Worked swaps in a minibinder for a cupin domain protein

Target, a cupin domain-containing protein from the Terrabacteria group: MMFKKIIIPKEELQFRQDGFDNKYLINEGSRAIGLFAISKNQEIPAQISAQDVCFFIIEGNIEVMLDDKNFNMKEGELLLIPKQTAYTVKMIEDTKFLTVRM

Starting binder, 76 residues: MSLAKIRILAAGMGDPEETAKYYKKNEPEKFKELVKYFKEEFSEEELREILSQSDEEIKSEKLRFVKHVILLYLEQ

The site is a face of target strands and loops. The binder's first helix lies against target Phe20, Ile44 and Pro45, and the following loop reaches a hydrophobic pocket around target Phe36. Helix 2 covers the target loop from Ala46 to Ala50, while helix 5 meets target Tyr24, Asn27 and Arg101.

Nothing here was measured: every structure and every effect on binding is a model's prediction. All swaps are in the binder, and each mutant is built on and compared with the incumbent, the best design so far.

1. Is the Met13 to Phe mutant predicted to be the better binder? Result: No, it is predicted to be comparable, and the starting design stays. Loop residue Met13 packs against target Phe36, Ile44, Phe55 and Phe97. Phe trades Phe55 for target Ile38 and Gln47 and loses a backbone hydrogen bond to target Arg101. The pocket seems to accept another hydrophobic shape without rewarding it.

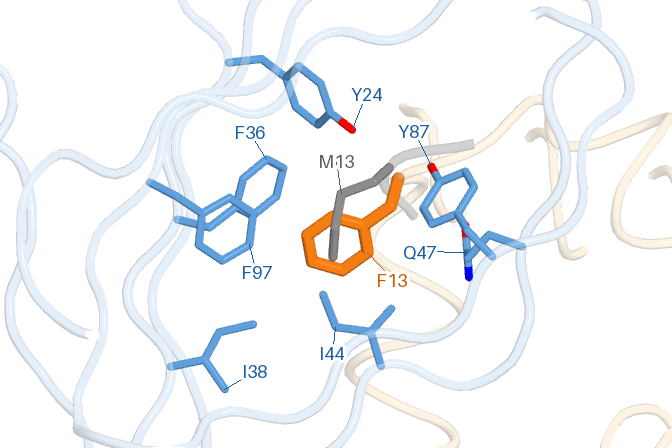
Met13 to Phe near target Phe36, Ile44 and Phe97, with the old side chain gray, the new one orange and target residues blue. Here and below, any dashes link polar atoms that lie close in one sampled model; the text follows the consensus of the predictions, so the two can differ.

2. Are Met1 to Gln, Ala11 to Val and Arg64 to Leu worth making together? Result: Probably not; binding is predicted to fall. Met1 only grazes target Pro45, Ala11 packs against target Phe20, and Arg64 hydrogen-bonds to target Asn27. The mutant cannot be placed reliably. Val may crowd the end of helix 1, and Leu cannot replace Arg's hydrogen bond, but neither effect is isolated.

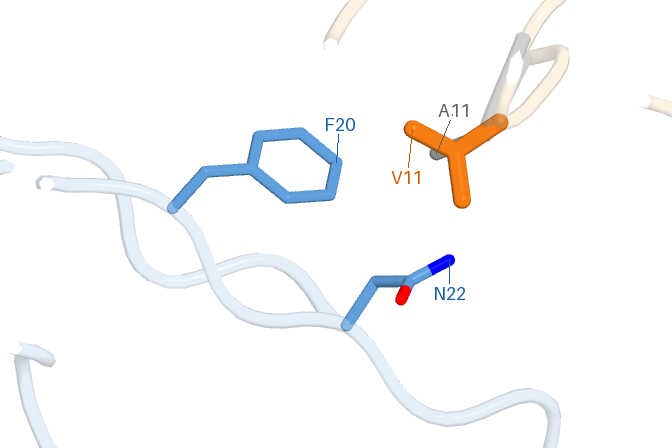
Ala11 to Val beside target Phe20 and Asn22.

3. Is binding impaired by Thr19 to Ile, Tyr22 to Arg and Tyr23 to Thr? Result: Yes, severely, in the prediction. In the incumbent's helix 2, Thr19 and Tyr23 hydrogen-bond to the target backbone at Ile48 and Ala46 respectively, and Tyr22 covers target Ala46, Ile48 and Ala86. No dependable pose emerges. Removing both aromatic rings from this nonpolar patch is a plausible cause.

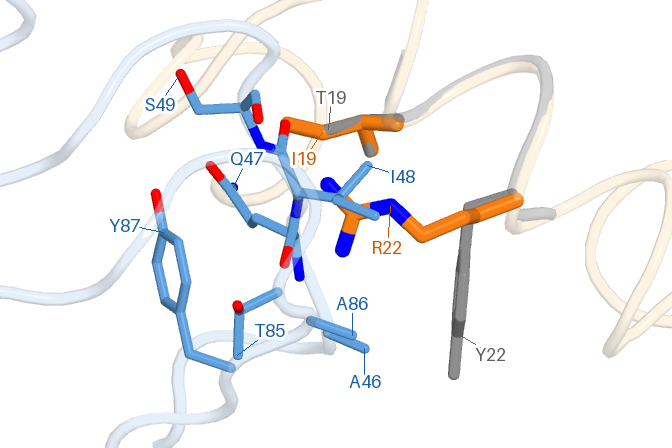
Tyr22 to Arg and Thr19 to Ile, overlaid on the earlier pose near target Ala46, Ile48 and Ala86.

4. What verdict does Asp15 to Phe earn? Result: Unfavorable; predicted binding goes down. Loop residue Asp15 pairs its backbone with that of target Ile48 and rests against target Ser49. The mutant's placement is uncertain. Phe has the same backbone groups, so the likelier trouble is a bulky ring replacing a small charged side chain in polar surroundings.

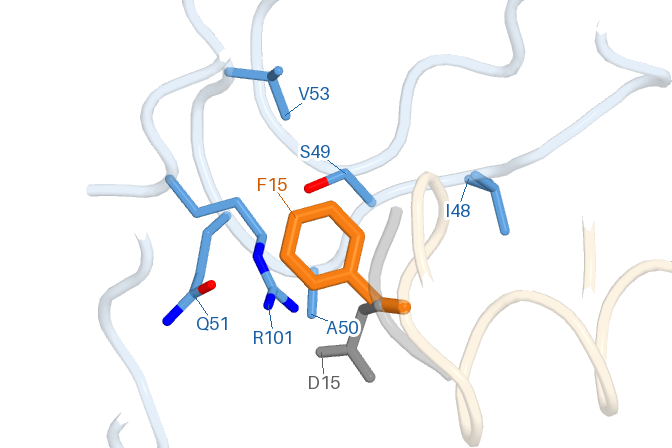
Asp15 to Phe near target Ile48, Ser49 and Arg101.

5. Would we regret ordering Asp15 to Ser, Glu18 to Lys and Tyr22 to Asp? Result: Probably; predicted binding gets much worse. Glu18, in helix 2, touches target Ala50 and hydrogen-bonds to target Gln84. The mutant, which has no trustworthy pose, reverses that charge, removes Asp15's, and puts a carboxylate where Tyr22 covered nonpolar target surface. Any of these could contribute.

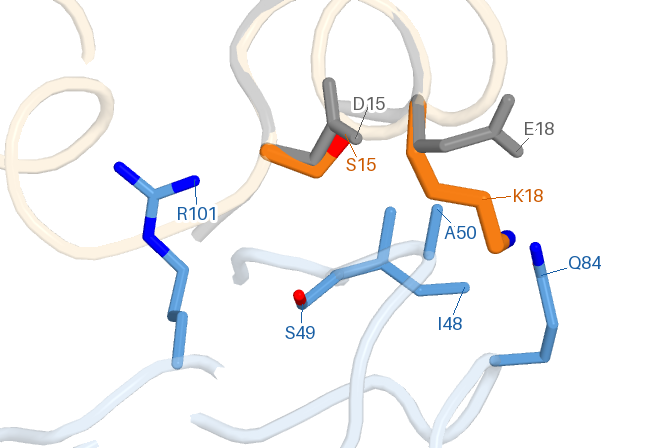
Glu18 to Lys and Asp15 to Ser, overlaid on the earlier pose near target Ser49, Ala50 and Gln84.

6. Which is predicted to bind more strongly, the incumbent or a mutant with Glu18 to Tyr, Tyr23 to Gln and Arg64 to Leu? Result: Neither; they look equivalent, so the incumbent stays. Tyr18 packs against target Ala50 and Gln84, Gln23 keeps the hydrogen bond to target Ala46, and Leu64 makes no lasting contact. The pose shifts: binder Lys5 and Arg7 lose their salt bridges, while Ile6 settles against target Phe20, Ile44 and Pro45. Gains may offset losses.

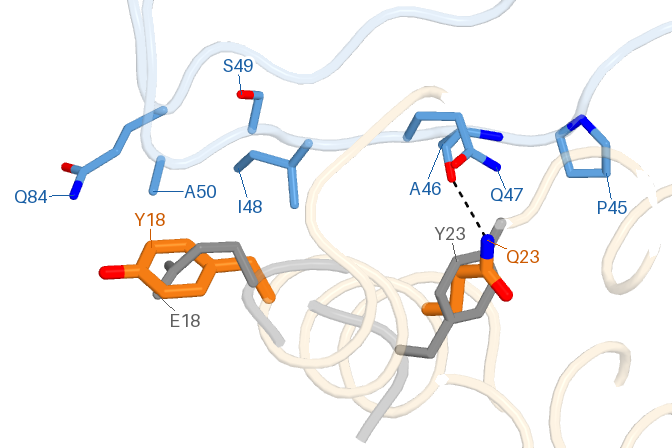
Glu18 to Tyr and Tyr23 to Gln near target Ala46, Ala50 and Gln84.

7. Is the mutant with Ile8 to Leu and Thr19 to Val predicted to be the better binder? Result: Yes, by a large margin, and it becomes the incumbent. In helix 1, Leu8 keeps Ile's contacts with target Phe20, Gln42 and Ile44 and also reaches Ile38. Val19 replaces Thr's hydrogen bond with packing against target Gln47 and Ile48. Both swaps plausibly improve the nonpolar fit, though their shares cannot be separated.

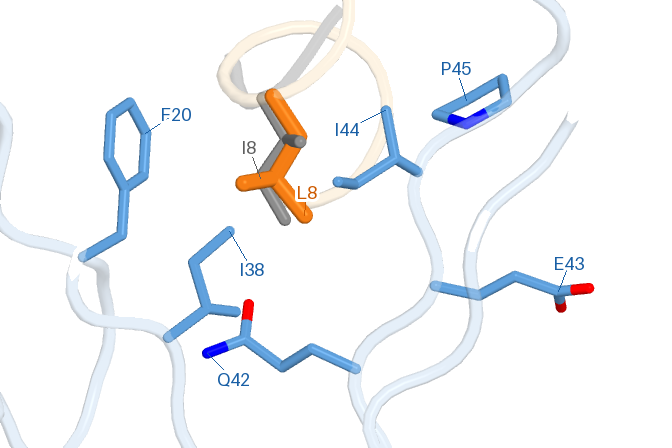
Ile8 to Leu among target Phe20, Ile38, Gln42 and Ile44.

8. Is Gly14 to Val worth making? Result: Probably not; binding is predicted to fall sharply. Val keeps this loop residue's backbone hydrogen bond to target Gln47 and adds contact with target Arg101. However, binder Leu9 loses its own bond to Gln47, and Met13 loses packing against target Gln47 and Phe97. A branched side chain probably distorts a loop that relies on glycine's small size and flexibility.

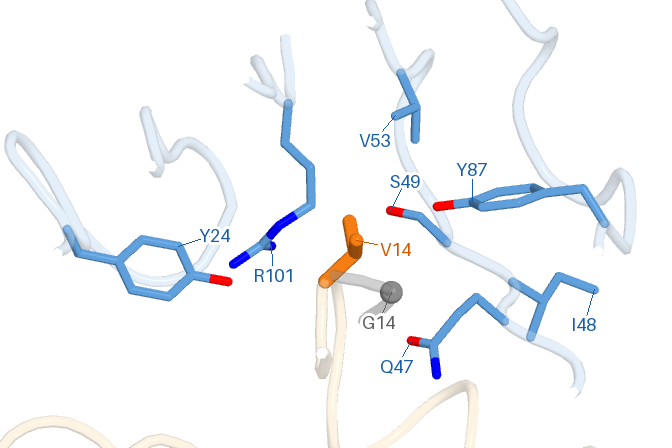
Gly14 to Val near target Gln47 and Arg101.

9. Is binding impaired by Arg7 to Lys? Result: No, it is predicted to be preserved, and the incumbent stays. Arg7's original salt bridge to target Asp18 is already absent from the incumbent. Either side chain merely brushes target Phe20 from helix 1, so exchanging one positive residue for another changes little.

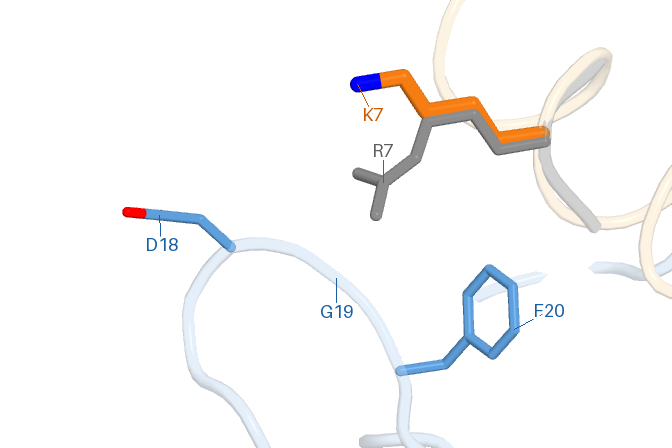
Arg7 to Lys near target Asp18 and Phe20.

10. What verdict goes to Leu9 to Val with Ala11 to Tyr? Result: Unfavorable; predicted binding drops. Val9 retains Leu's contacts with target Pro45 and Gln47. Tyr11 still touches target Phe20 but loses the backbone hydrogen bond to target Tyr24, and binder Leu8 slips away from target Ile38. The large ring may displace helix 1, although the Val could also be responsible.

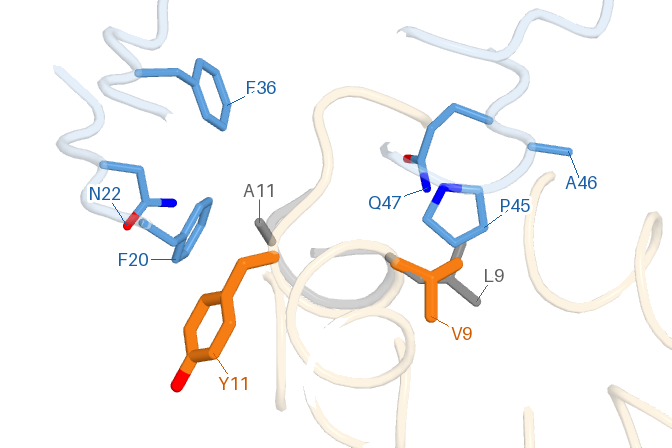
Ala11 to Tyr and Leu9 to Val near target Phe20, Pro45 and Gln47.

11. Would we regret ordering Glu61 to Gln? Result: No, predicted binding improves, and this mutant becomes the incumbent. Glu61, in helix 5, touches target Tyr24, hydrogen-bonds to target Asn27 and forms a salt bridge with target Arg101. Gln gives up the Asn27 and Arg101 contacts and hydrogen-bonds to Tyr24, while binder Met13 gains packing against target Phe55 and Tyr87. A neutral amide may be cheaper to bury than a carboxylate, but the contacts alone do not explain the gain.

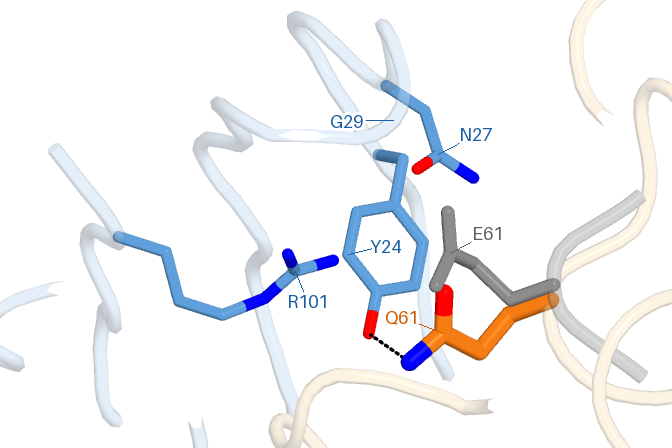
Glu61 to Gln near target Tyr24, Asn27 and Arg101.

12. Which is predicted to bind more strongly, the incumbent or a mutant with Arg7 to Met, Asp15 to Asn and Tyr22 to Ile? Result: The incumbent, by far. Arg7 is peripheral, but Asp15 now hydrogen-bonds to target Ile48, Ser49 and Gln51, and Tyr22 still covers target Ala46, Ile48 and Ala86. With no reliable mutant pose to inspect, the lost charge at 15 and lost ring at 22 are only suspects.

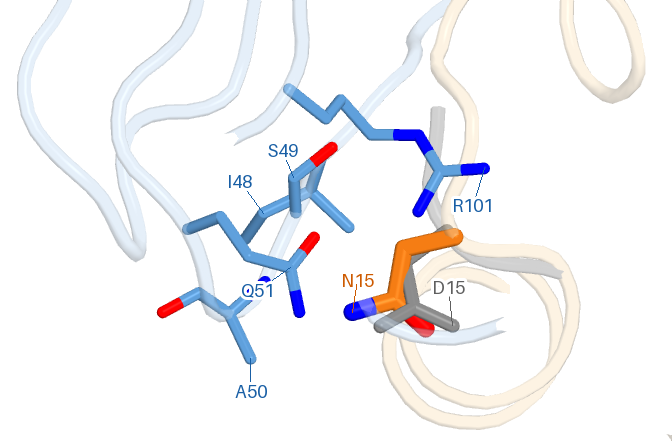
Asp15 to Asn, overlaid on the earlier pose near target Ser49, Gln51 and Arg101.

13. Is the Arg64 to Ala mutant predicted to be the better binder? Result: No, it is predicted to be worse. From helix 5, Arg64 hydrogen-bonds to both the side chain and backbone of target Asn27, and Ala makes no stable contact. That polar link probably helps in this pose. Leu64 was tolerated in mutant 6, but with other swaps and a shifted pose.

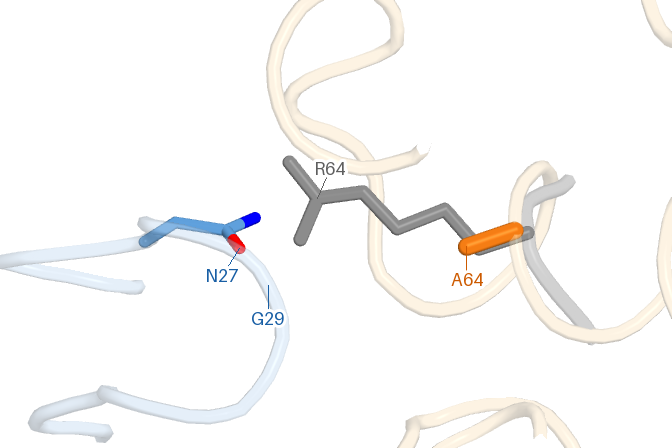
Arg64 to Ala near target Asn27 and Gly29.

14. Is Met13 to Leu worth making? Result: Not for binding; no change is expected, and Met stays. Leu packs against the same target residues, including Phe36, Ile44, Phe55 and Tyr87, while its backbone hydrogen bonding moves from target Gln47 and Arg101 to Tyr87. Again, the pocket appears tolerant of different hydrophobic shapes.

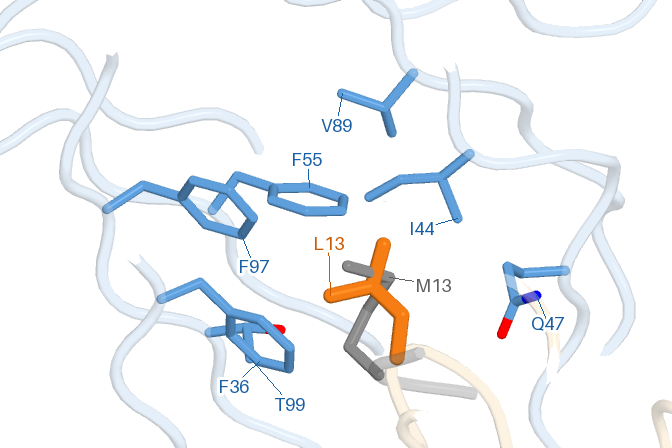
Met13 to Leu among target Phe36, Ile44, Phe55 and Phe97.

15. Is binding impaired by Leu9 to Arg, Ala11 to Ile and Tyr23 to Arg? Result: Yes, a large loss is predicted. The original residues pack against target Pro45, Phe20 and Ala46 respectively, and the mutant finds no convincing pose. Positive charges against nonpolar surface could be costly, as could extra bulk at 11.

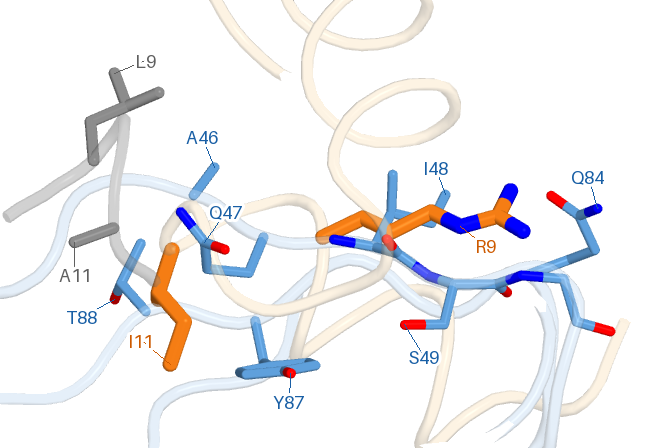
Ala11 to Ile and Leu9 to Arg, overlaid on the earlier pose, with target Ala46, Gln47 and Ile48.

16. What verdict goes to Lys5 to Leu, Arg7 to Glu and Leu8 to Ala? Result: Strongly unfavorable; predicted binding goes far down. Leu5 loses Lys's salt bridge to target Glu43, and Glu7 packs against target Phe20. Ala8 only skims the patch that Leu filled, and binder Leu9 loses its hold on target Pro45. Removing Leu8's bulk plausibly unseats helix 1, though that swap is not tested alone.

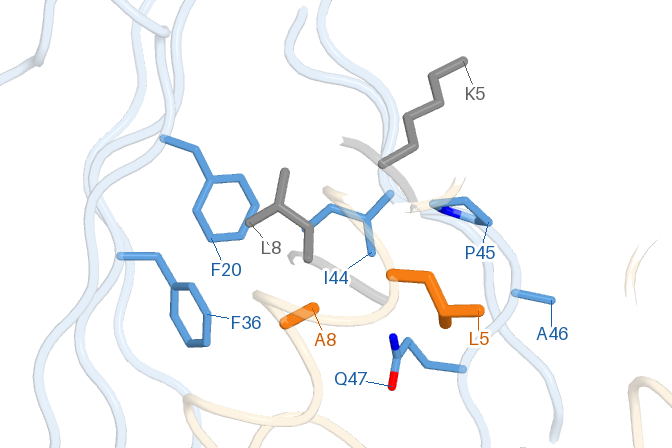
Leu8 to Ala and Lys5 to Leu near target Phe20, Ile44 and Pro45, with the old binder overlaid on the new pose.

17. Would we regret ordering Lys5 to Gln, Met13 to Pro and Glu18 to Val? Result: No, predicted binding improves, and all three swaps enter the incumbent. Gln5 gives up the salt bridge to target Glu43, which is evidently dispensable here. Pro13 no longer reaches target Phe55 or Phe97 but keeps Phe36, Ile44 and Tyr87. Val18, like Glu, packs against target Ile48 and Ser49, but leaves Ala50. Proline may stiffen the loop and Val may suit its nonpolar neighbor, but no single swap can be credited.

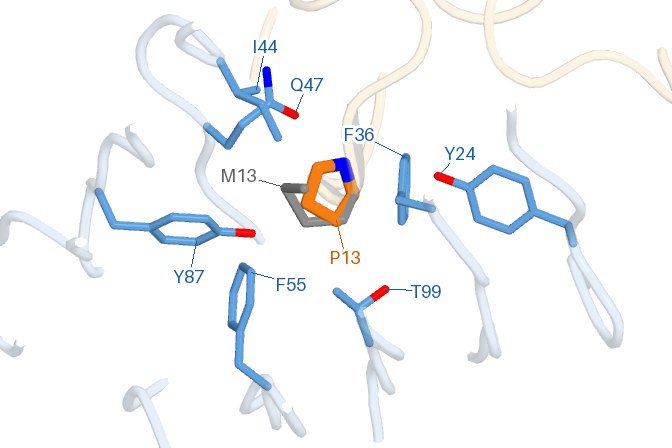
Met13 to Pro among target Phe36, Ile44, Tyr87 and Thr99.

18. Which is predicted to bind more strongly, the incumbent or a mutant with Leu9 to Ile, Gly12 to Val and Tyr23 to Asp? Result: The incumbent, by a wide margin. Leu9 rests on target Pro45, loop residue Gly12 hydrogen-bonds through its backbone to target Tyr24, and Tyr23 holds target Ala46. The mutant's pose is unresolved. Val may crowd the loop, and Asp is probably too short to stand in for Tyr.

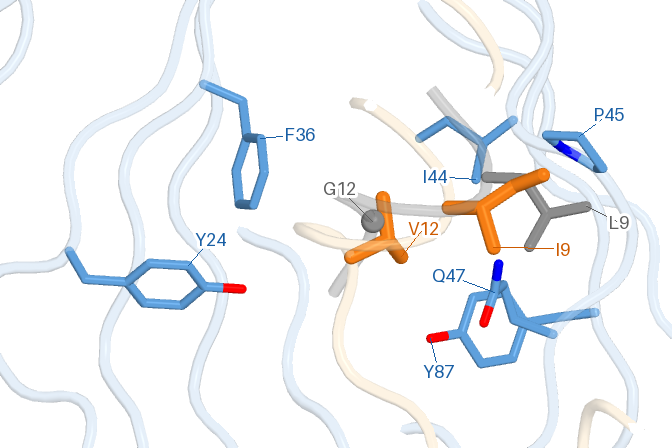
Gly12 to Val and Leu9 to Ile near target Tyr24, Pro45 and Gln47.

19. Is the mutant with Gly14 to Val and Arg64 to Lys predicted to be the better binder? Result: No, it is predicted to be far worse. Val14 trades the hydrogen bond to target Gln47 for contact with target Arg101, and binder Pro13 leaves target Phe36. Lys64 keeps Arg's charge but not its grip on target Asn27. Val14 alone was very costly in mutant 8, so it may explain much of this loss.

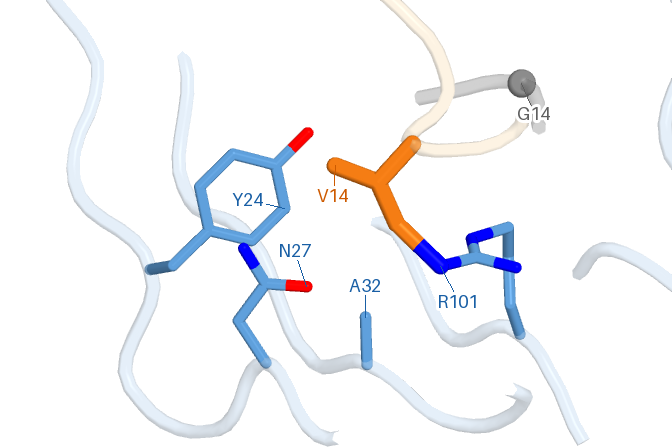
Gly14 to Val near target Tyr24 and Arg101, with the old binder overlaid on the new pose.

The best design is mutant 17, which carries Lys5 to Gln, Ile8 to Leu, Met13 to Pro, Glu18 to Val, Thr19 to Val and Glu61 to Gln. It has a confidently modelled interface and is predicted to bind far better than the start.

Final binder: MSLAQIRLLAAGPGDPEVVAKYYKKNEPEKFKELVKYFKEEFSEEELREILSQSDEEIKSQKLRFVKHVILLYLEQ

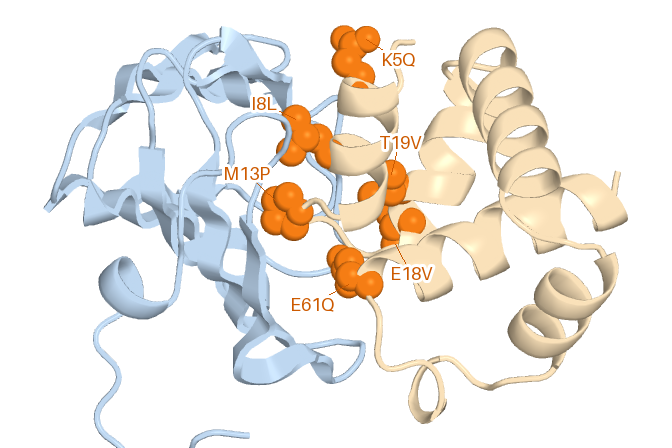
The final complex, with the target pale blue, the binder pale orange and side chains that differ from the start as orange spheres.

The predictions favor a binder that combines nonpolar packing with a closely fitted loop. Helix 1 does best with Leu8 against target Phe20, Ile38 and Ile44, Leu9 on target Pro45, and a small Ala11. The loop favors Gly12 and Gly14, whose backbones meet target Tyr24 and Gln47, and Asp15 beside target Ser49 and Gln51. Position 13 accepts several nonpolar side chains, with Pro in the best design. In helix 2, Val18, Val19 and Tyr22 cover target Ile48, while Tyr23 hydrogen-bonds to target Ala46. Helix 5 favors a neutral Gln61 at target Tyr24 and Arg64 at target Asn27.

Single swaps argue against Val14, Phe15 and Ala64. Combined swaps suggest, less firmly, avoiding bulk at 11 and 12, a small residue at 8, loss of the ring at 22, and charges at 9 or 23. The starting salt bridges from binder positions 5, 7 and 61 all appear expendable.